# A nanobody against a DUF4258 domain-containing protein

The target is a DUF4258 domain-containing protein from Paenibacillaceae: MNQDDAILKVIKKLSDLGSYILTNHATDQRIVRGMSIQDVEDVLCNPTKIIRTDVINSISTYKIEGGFKKQRLAVEISGQNVVIVITAMD

The binder starts as this nanobody: QVQLQESGGGLVQPGGSLRLSCAASGSTISGKVVGWYRQAPGKQREPVAISILDDDTDYAEPVKGRFTISRDNAQNKVYLQMNSLKPEDTAVYYCWLLNLQYAPGSWGQGTQVTVSS

Structure prediction before any mutation:
Amino acid sequence: MNQDDAILKVIKKLSDLGSYILTNHATDQRIVRGMSIQDVEDVLCNPTKIIRTDVINSISTYKIEGGFKKQRLAVEISGQNVVIVITAMD
Amino acid sequence: QVQLQESGGGLVQPGGSLRLSCAASGSTISGKVVGWYRQAPGKQREPVAISILDDDTDYAEPVKGRFTISRDNAQNKVYLQMNSLKPEDTAVYYCWLLNLQYAPGSWGQGTQVTVSS
Repeated sequence: MNQDDAILKVIKKLSDLGSYILTNHATDQRIVRGMSIQDVEDVLCNPTKIIRTDVINSISTYKIEGGFKKQRLAVEISGQNVVIVITAMD
Repeated sequence: QVQLQESGGGLVQPGGSLRLSCAASGSTISGKVVGWYRQAPGKQREPVAISILDDDTDYAEPVKGRFTISRDNAQNKVYLQMNSLKPEDTAVYYCWLLNLQYAPGSWGQGTQVTVSS
């Protein structure tokens, strides 16, 4: 298990427990891209790879791919172990 | 700055046991990912045992049933109990801490484990 695999496992674990929220921007972007809330949850609960990790203001943002439809989200993980969906992509 | 200091490595005979310790400073380990990686000469660093969010663990297949990761959040320490050691376990062992808010993770300097007759 490399660092990416550990990050994906944490995202899945937290998401399975319901420890995630969407920002207003992420909500807007998922609608623009035709993603249902169930599609977002499918990515969060079934992440398969990290496309890239960006560091913005010392906070890591993970672009992940997952779910049956292989859709993509950008997420952060808070210090309280909540997955924060920042935007939907693709 | 996060600092990780490993100890407990050494020379041991096949079938023997060692307990590695990792003391963390500059960050707490509670609620974070901590683990042990190893690197044998000429090989890439590989995961050995990972402790996720205080209550979940994952082990590399070659060490399952022989190695146990544990943590002491109050003393900010991570341990690796290594039993039934084999020559194939010979490597430098690294402690690793990942705060998922602030990737990338932090590495210790490593401790040598040598399993030889």

The site combines the target's Met1, a helix bearing Gln3 through Leu14, and strands carrying Ile59, Ser60, Tyr62 and Ile77. The binder's CDR2 meets the helix at Lys9 and Lys13, while CDR3 spans helix and strands. Numbering is sequential along each chain and follows no antibody scheme.

Each effect comes from comparing modelled interfaces, so structures and outcomes alike are computed, not measured. Every trial is judged against the parent, the best design so far.

## CDR3 across the helix and strands

What does methionine do in place of the binder's Tyr102?

The mutation is predicted to be neutral, so the parent stays. Tyrosine rests against target Ser58 and Ile59, whereas methionine reaches only Ser58, and binder Trp96 loses target Ala6. The aromatic ring appears dispensable.

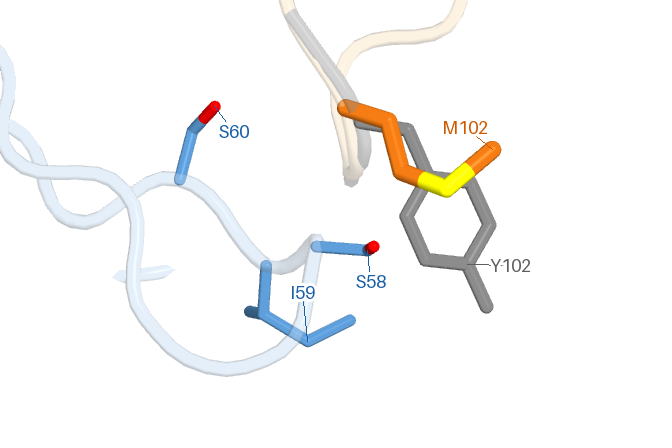
Methionine (orange, new) in place of Tyr102 (gray, old), beside target Ser58, Ile59 and Ser60 (blue). Here and below, any dashes link polar atoms that lie close in one sampled model; the discussion ignores those that don't recur across predictions.

How does leucine fare in place of the binder's Ala103?

The predicted effect is neutral, and alanine remains. Leucine keeps the backbone hydrogen bond to target Ser60 and the contact with Tyr62, adding packing against Gln3 and Ser60. However, binder Trp96 and Leu98 lose target Ala6 and Ile7, respectively, which may cancel the gain.

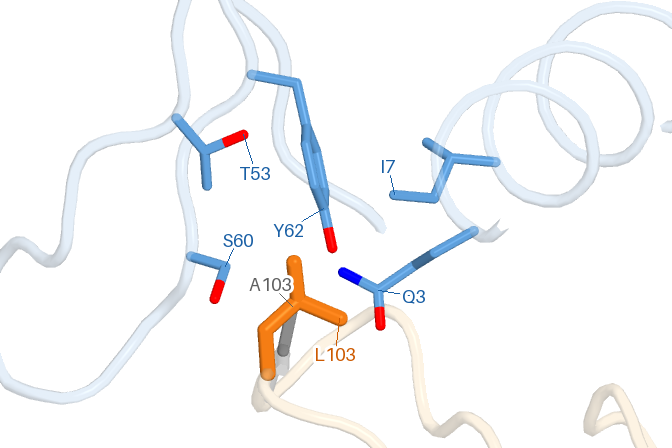
Leucine in place of Ala103, with target Gln3, Ser60 and Tyr62.

What if the binder has glutamine in place of Leu100 and asparagine in place of Gly105?

The pair is predicted to be strongly deleterious and is dropped. In the parent, Leu100 sits among target Ile7, Val10 and Ile77, and the Gly105 backbone bonds to target Gln3. The variant cannot be placed reliably, so its contacts are unknown. A polar amide probably suits that hydrophobic patch poorly, but losing glycine's flexibility could also matter.

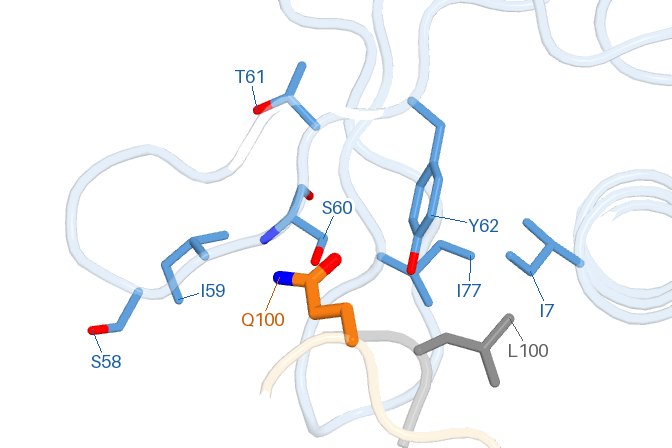
Glutamine in place of Leu100, overlaid on the parent's pose near target Ile7, Tyr62 and Ile77.

And glutamate in place of the binder's Tyr102?

This is predicted to be neutral and is not kept. Like methionine, glutamate touches target Ser58 but not Ile59. Binder Gln101 shifts from target Ile59 to Ser78 and Gly79, while binder Leu100 loses target Ile7. Position 102 seems to tolerate even a charge.

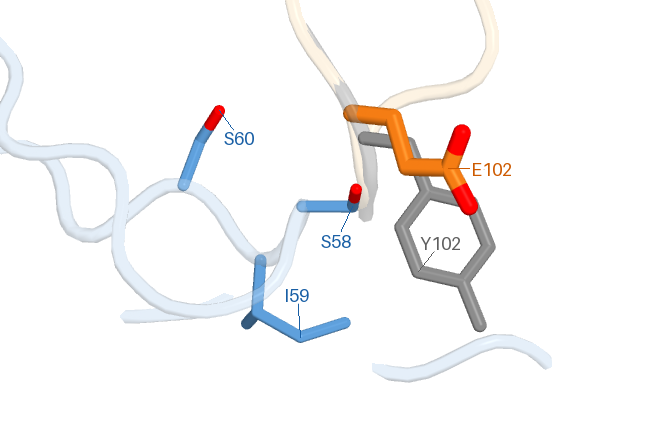
Glutamate in place of Tyr102, beside target Ser58, Ile59 and Ser60.

What follows from isoleucine in place of the binder's Leu98?

A deleterious effect is predicted, so leucine stays. Both isomers contact target Gln3 and Ile7, but binder Leu100 now loses target Ile7, and binder Gln101 loses target Ile59. Isoleucine branches closer to the backbone and may nudge the loop out of position.

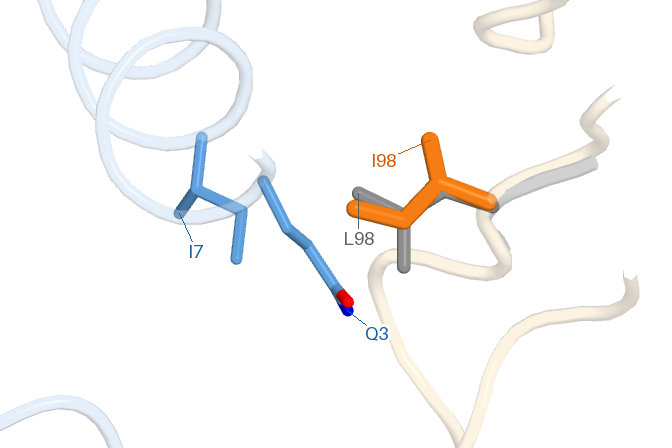
Isoleucine in place of Leu98, with target Gln3 and Ile7.

What happens with serine in place of the binder's Pro104?

It is predicted to be strongly beneficial, and the variant becomes the parent. Proline only grazes target Gln3, and serine has no lasting target contact. The changes lie next door: the backbone hydrogen bond to target Ser60 passes from binder Ala103 to Tyr102, and Ala103 bonds to target Gln3 instead. Removing proline's constraining ring plausibly lets the loop settle better, although binder Leu98 loses target Ile7.

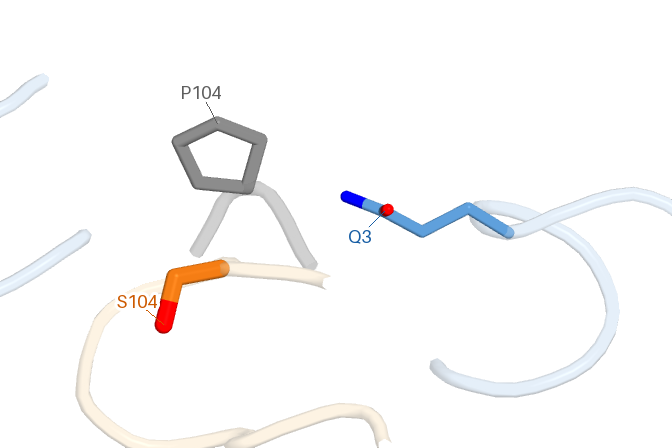
Serine in place of Pro104, near target Gln3.

How about arginine in place of the binder's Gln101?

The mutation is predicted to be deleterious and is discarded. Arginine preserves both the packing against target Ile59 and the backbone pairing with Ser60, so the contacts do not explain the decline.

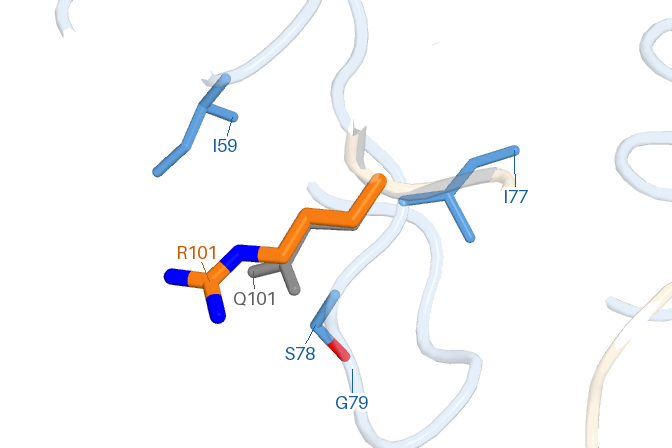
Arginine in place of Gln101, with target Ile59, Ile77, Ser78 and Gly79.

What comes of tyrosine in place of Ala103 and tryptophan in place of Gly105 in the binder?

Together they are predicted to be strongly deleterious, and neither is kept. Tyrosine still bonds to target Gln3 but lies against Ile7 rather than Tyr62, and tryptophan leans on Gln3, which glycine only brushed. Elsewhere, hydrogen bonds to target Met1 and Asn81 vanish, and binder Leu98 loses target Gln3. The combined bulk may displace the binder.

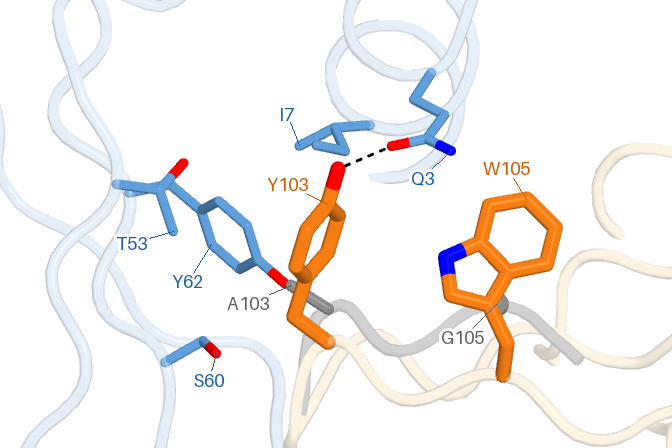
Tyrosine in place of Ala103 and tryptophan in place of Gly105, near target Gln3, Ile7 and Tyr62.

## CDR2 on the helix, and its neighboring loops

What if the binder takes valine in place of Ile29 and leucine in place of Ile52?

The prediction is a beneficial effect, and both mutations carry forward. Position 29 makes no stable target contact either way. Position 52 trades target Met1 for Ala6 while keeping Lys9, and binder Ala103 gains a backbone hydrogen bond to target Tyr62. Leucine may fit the helix better, though this trial cannot separate the mutations.

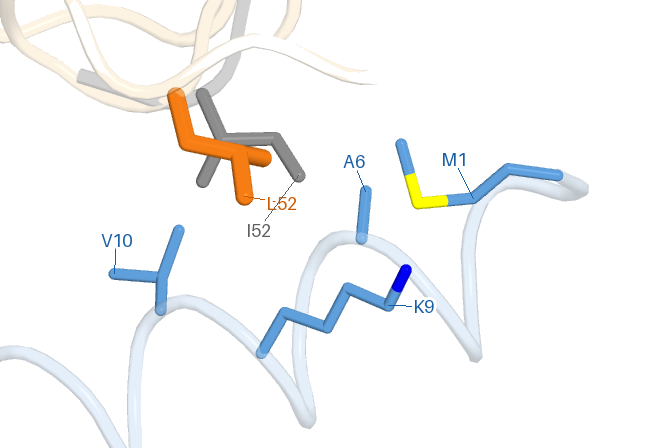
Leucine in place of Ile52, with target Met1, Ala6, Lys9 and Val10.

How does the binder respond to glutamate in place of Asp58 and threonine in place of Tyr102?

The pair is predicted to be beneficial and joins the parent. Glutamate retains the contact with target Met1 and the salt bridge to Lys9, and its longer chain also lies against that lysine. Threonine gives up packing against target Ser58 and Ile59 but keeps the backbone bond to Ser60. Nearby, binder Gln101 leaves target Ile59 and gains hydrogen bonds to the backbone of Ile77 and Ser78. Either mutation, or both, could be responsible.

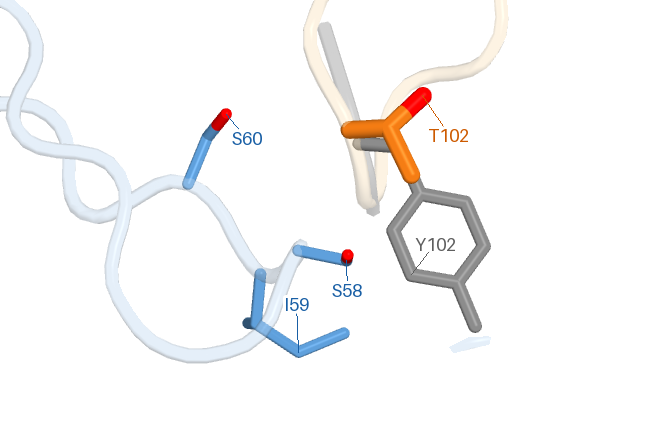
Threonine in place of Tyr102, beside target Ser58, Ile59 and Ser60.

What does glutamate do in place of the binder's Leu52?

It is predicted to be deleterious, so leucine remains. In this parent, leucine covers target Lys9 and Val10. Glutamate keeps only Val10 and forms no salt bridge with the lysine, while hydrogen bonds to target Met1, Ile77 and Ser78 disappear. The lysine seems to offer this position its hydrocarbon stem rather than its charge.

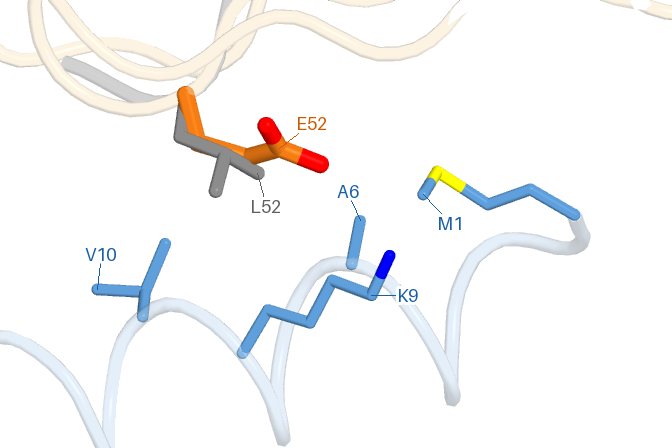
Glutamate in place of Leu52, with target Ala6, Lys9 and Val10.

And proline in place of Val33, with glutamine in place of Thr102?

These binder mutations are predicted to be neutral and are not adopted. Valine skims target Ala6 and Val10, and proline skims only Val10. Glutamine preserves the bond to target Ser60, which uses the binder's backbone and so may depend little on the side chain.

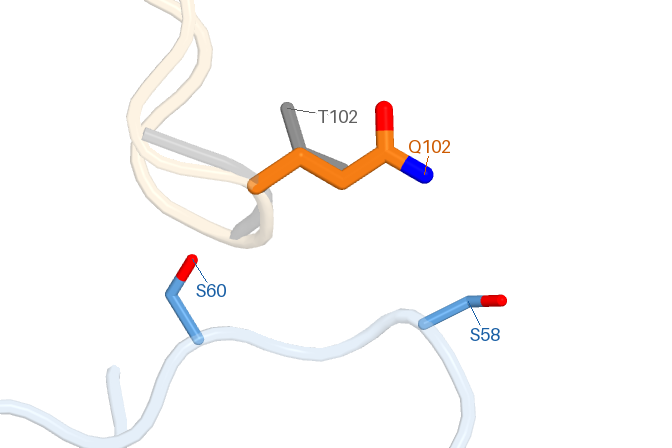
Glutamine in place of Thr102, near target Ser58 and Ser60.

What happens to the binder with alanine in place of Gly31 and asparagine in place of Leu52?

A strongly deleterious effect is predicted, and the parent stands. Alanine turns a glancing contact with target Asn81 into a backbone hydrogen bond, but asparagine scarcely reaches Lys9 and Val10, which leucine covered. Binder Asp56 also loses its salt bridge to target Lys13. As with glutamate, a polar residue at 52 may loosen the hold on the helix, although alanine could share the blame.

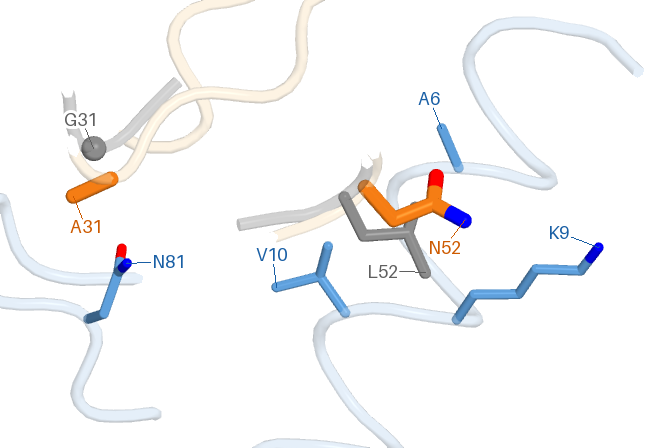
Asparagine in place of Leu52 and alanine in place of Gly31, with target Lys9, Val10 and Asn81.

How does phenylalanine fare in place of the binder's Leu53?

The predicted outcome is neutral, leaving leucine in place. The ring keeps target Lys13 and Leu14 but not Val10, and binder Glu58 loses target Met1. A larger hydrophobic group seems to fit without adding anything.

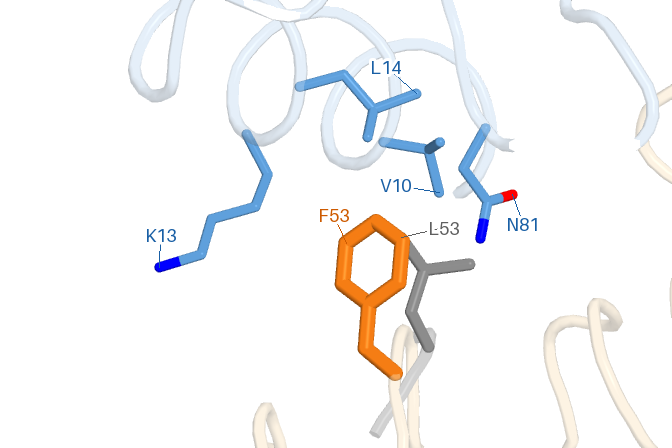
Phenylalanine in place of Leu53, with target Val10, Lys13 and Leu14.

## The strand contacts and the rim

What if the binder has aspartate in place of Glu58 and tyrosine in place of Gln101?

This pair is predicted to be strongly deleterious and is rejected. Aspartate keeps the salt bridge to target Lys9 but no longer lies against it. Tyrosine retains the backbone pairing with target Ser60 and touches Ile59 and Ser78, yet lacks glutamine's hydrogen bonds to Ile77 and Ser78. Both losses may contribute.

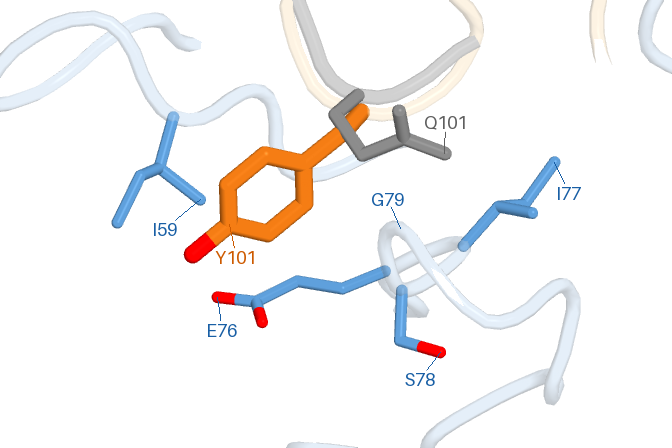
Tyrosine in place of Gln101, with target Ile59, Ile77, Ser78 and Gly79.

What about aspartate in place of Asn99 and glycine in place of Ala103?

These binder mutations are predicted to be neutral, so the parent is unchanged. Aspartate loses asparagine's faint contact with target Tyr62. Glycine gives up alanine's packing on the same ring but keeps the backbone bond to target Gln3. Other contacts are exchanged too, perhaps evening out the result.

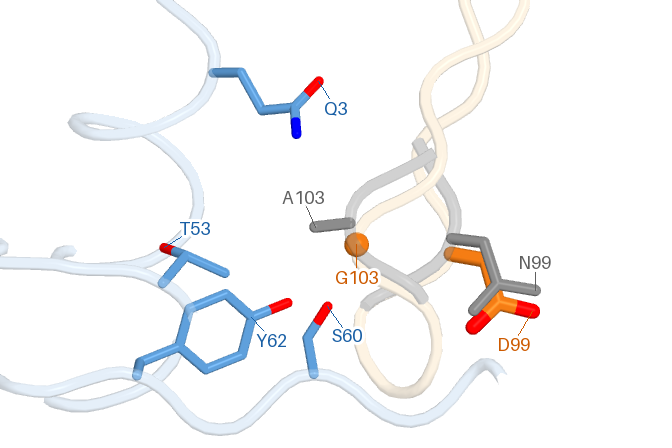
Glycine in place of Ala103 and aspartate in place of Asn99, near target Gln3, Ser60 and Tyr62.

What follows from methionine in place of Asp54 and serine in place of Thr102 in the binder?

The effect is predicted to be neutral, and neither is retained. Methionine reaches target Leu17, where aspartate had no steady partner, and serine keeps the backbone bond to target Ser60. However, binder Leu53 loses target Lys13 and Leu14, and binder Asp56 loses its salt bridge, possibly offsetting the new contact.

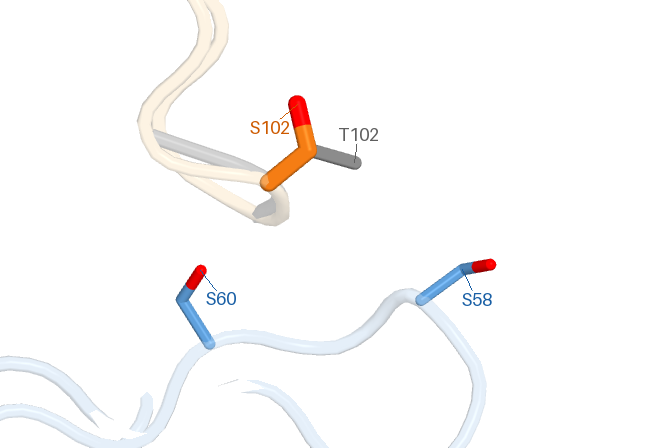
Serine in place of Thr102, near target Ser58 and Ser60.

## The whole interface

The best design carries valine in place of Ile29, leucine in place of Ile52, glutamate in place of Asp58, threonine in place of Tyr102 and serine in place of Pro104. Together these are predicted to be strongly beneficial relative to the start, and the interface is modelled with confidence.

Its sequence is: QVQLQESGGGLVQPGGSLRLSCAASGSTVSGKVVGWYRQAPGKQREPVAISLLDDDTEYAEPVKGRFTISRDNAQNKVYLQMNSLKPEDTAVYYCWLLNLQTASGSWGQGTQVTVSS

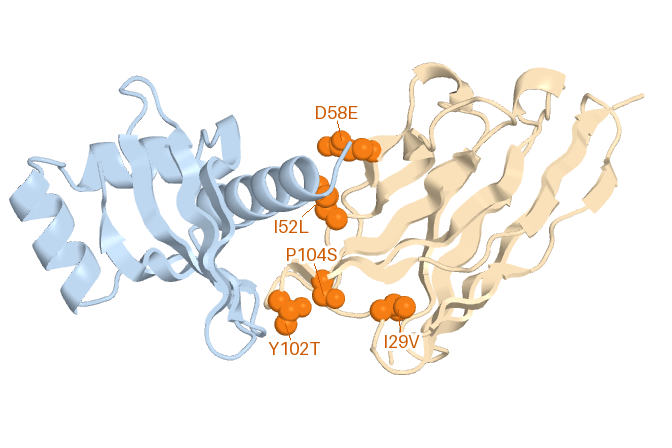
The final complex, with the target pale blue, the binder pale orange and side chains that differ from the start as orange spheres.

What does this target want from a binder?

Along the helix, the predictions favor hydrophobic side chains at binder positions 52, 53, 98 and 100, all leucine here, covering target Ile7, Val10, Leu14 and nearby Ile77. Beside them, the binder's acidic Asp56 and Glu58 pair with target Lys13 and Lys9, while its Tyr37 and Ile50 hold target Met1.

At the strands, they favor glutamine at binder position 101, bonding to the target backbone, and serine over proline at 104. Positions 102 and 103 bond through their backbones and tolerate several side chains.

The predictions argue against polar residues at binder position 52, isoleucine at 98 and arginine at 101. Glutamine at 100, tyrosine at 101 and large aromatics at 103 and 105 also look unfavorable, though that evidence comes only from paired mutations.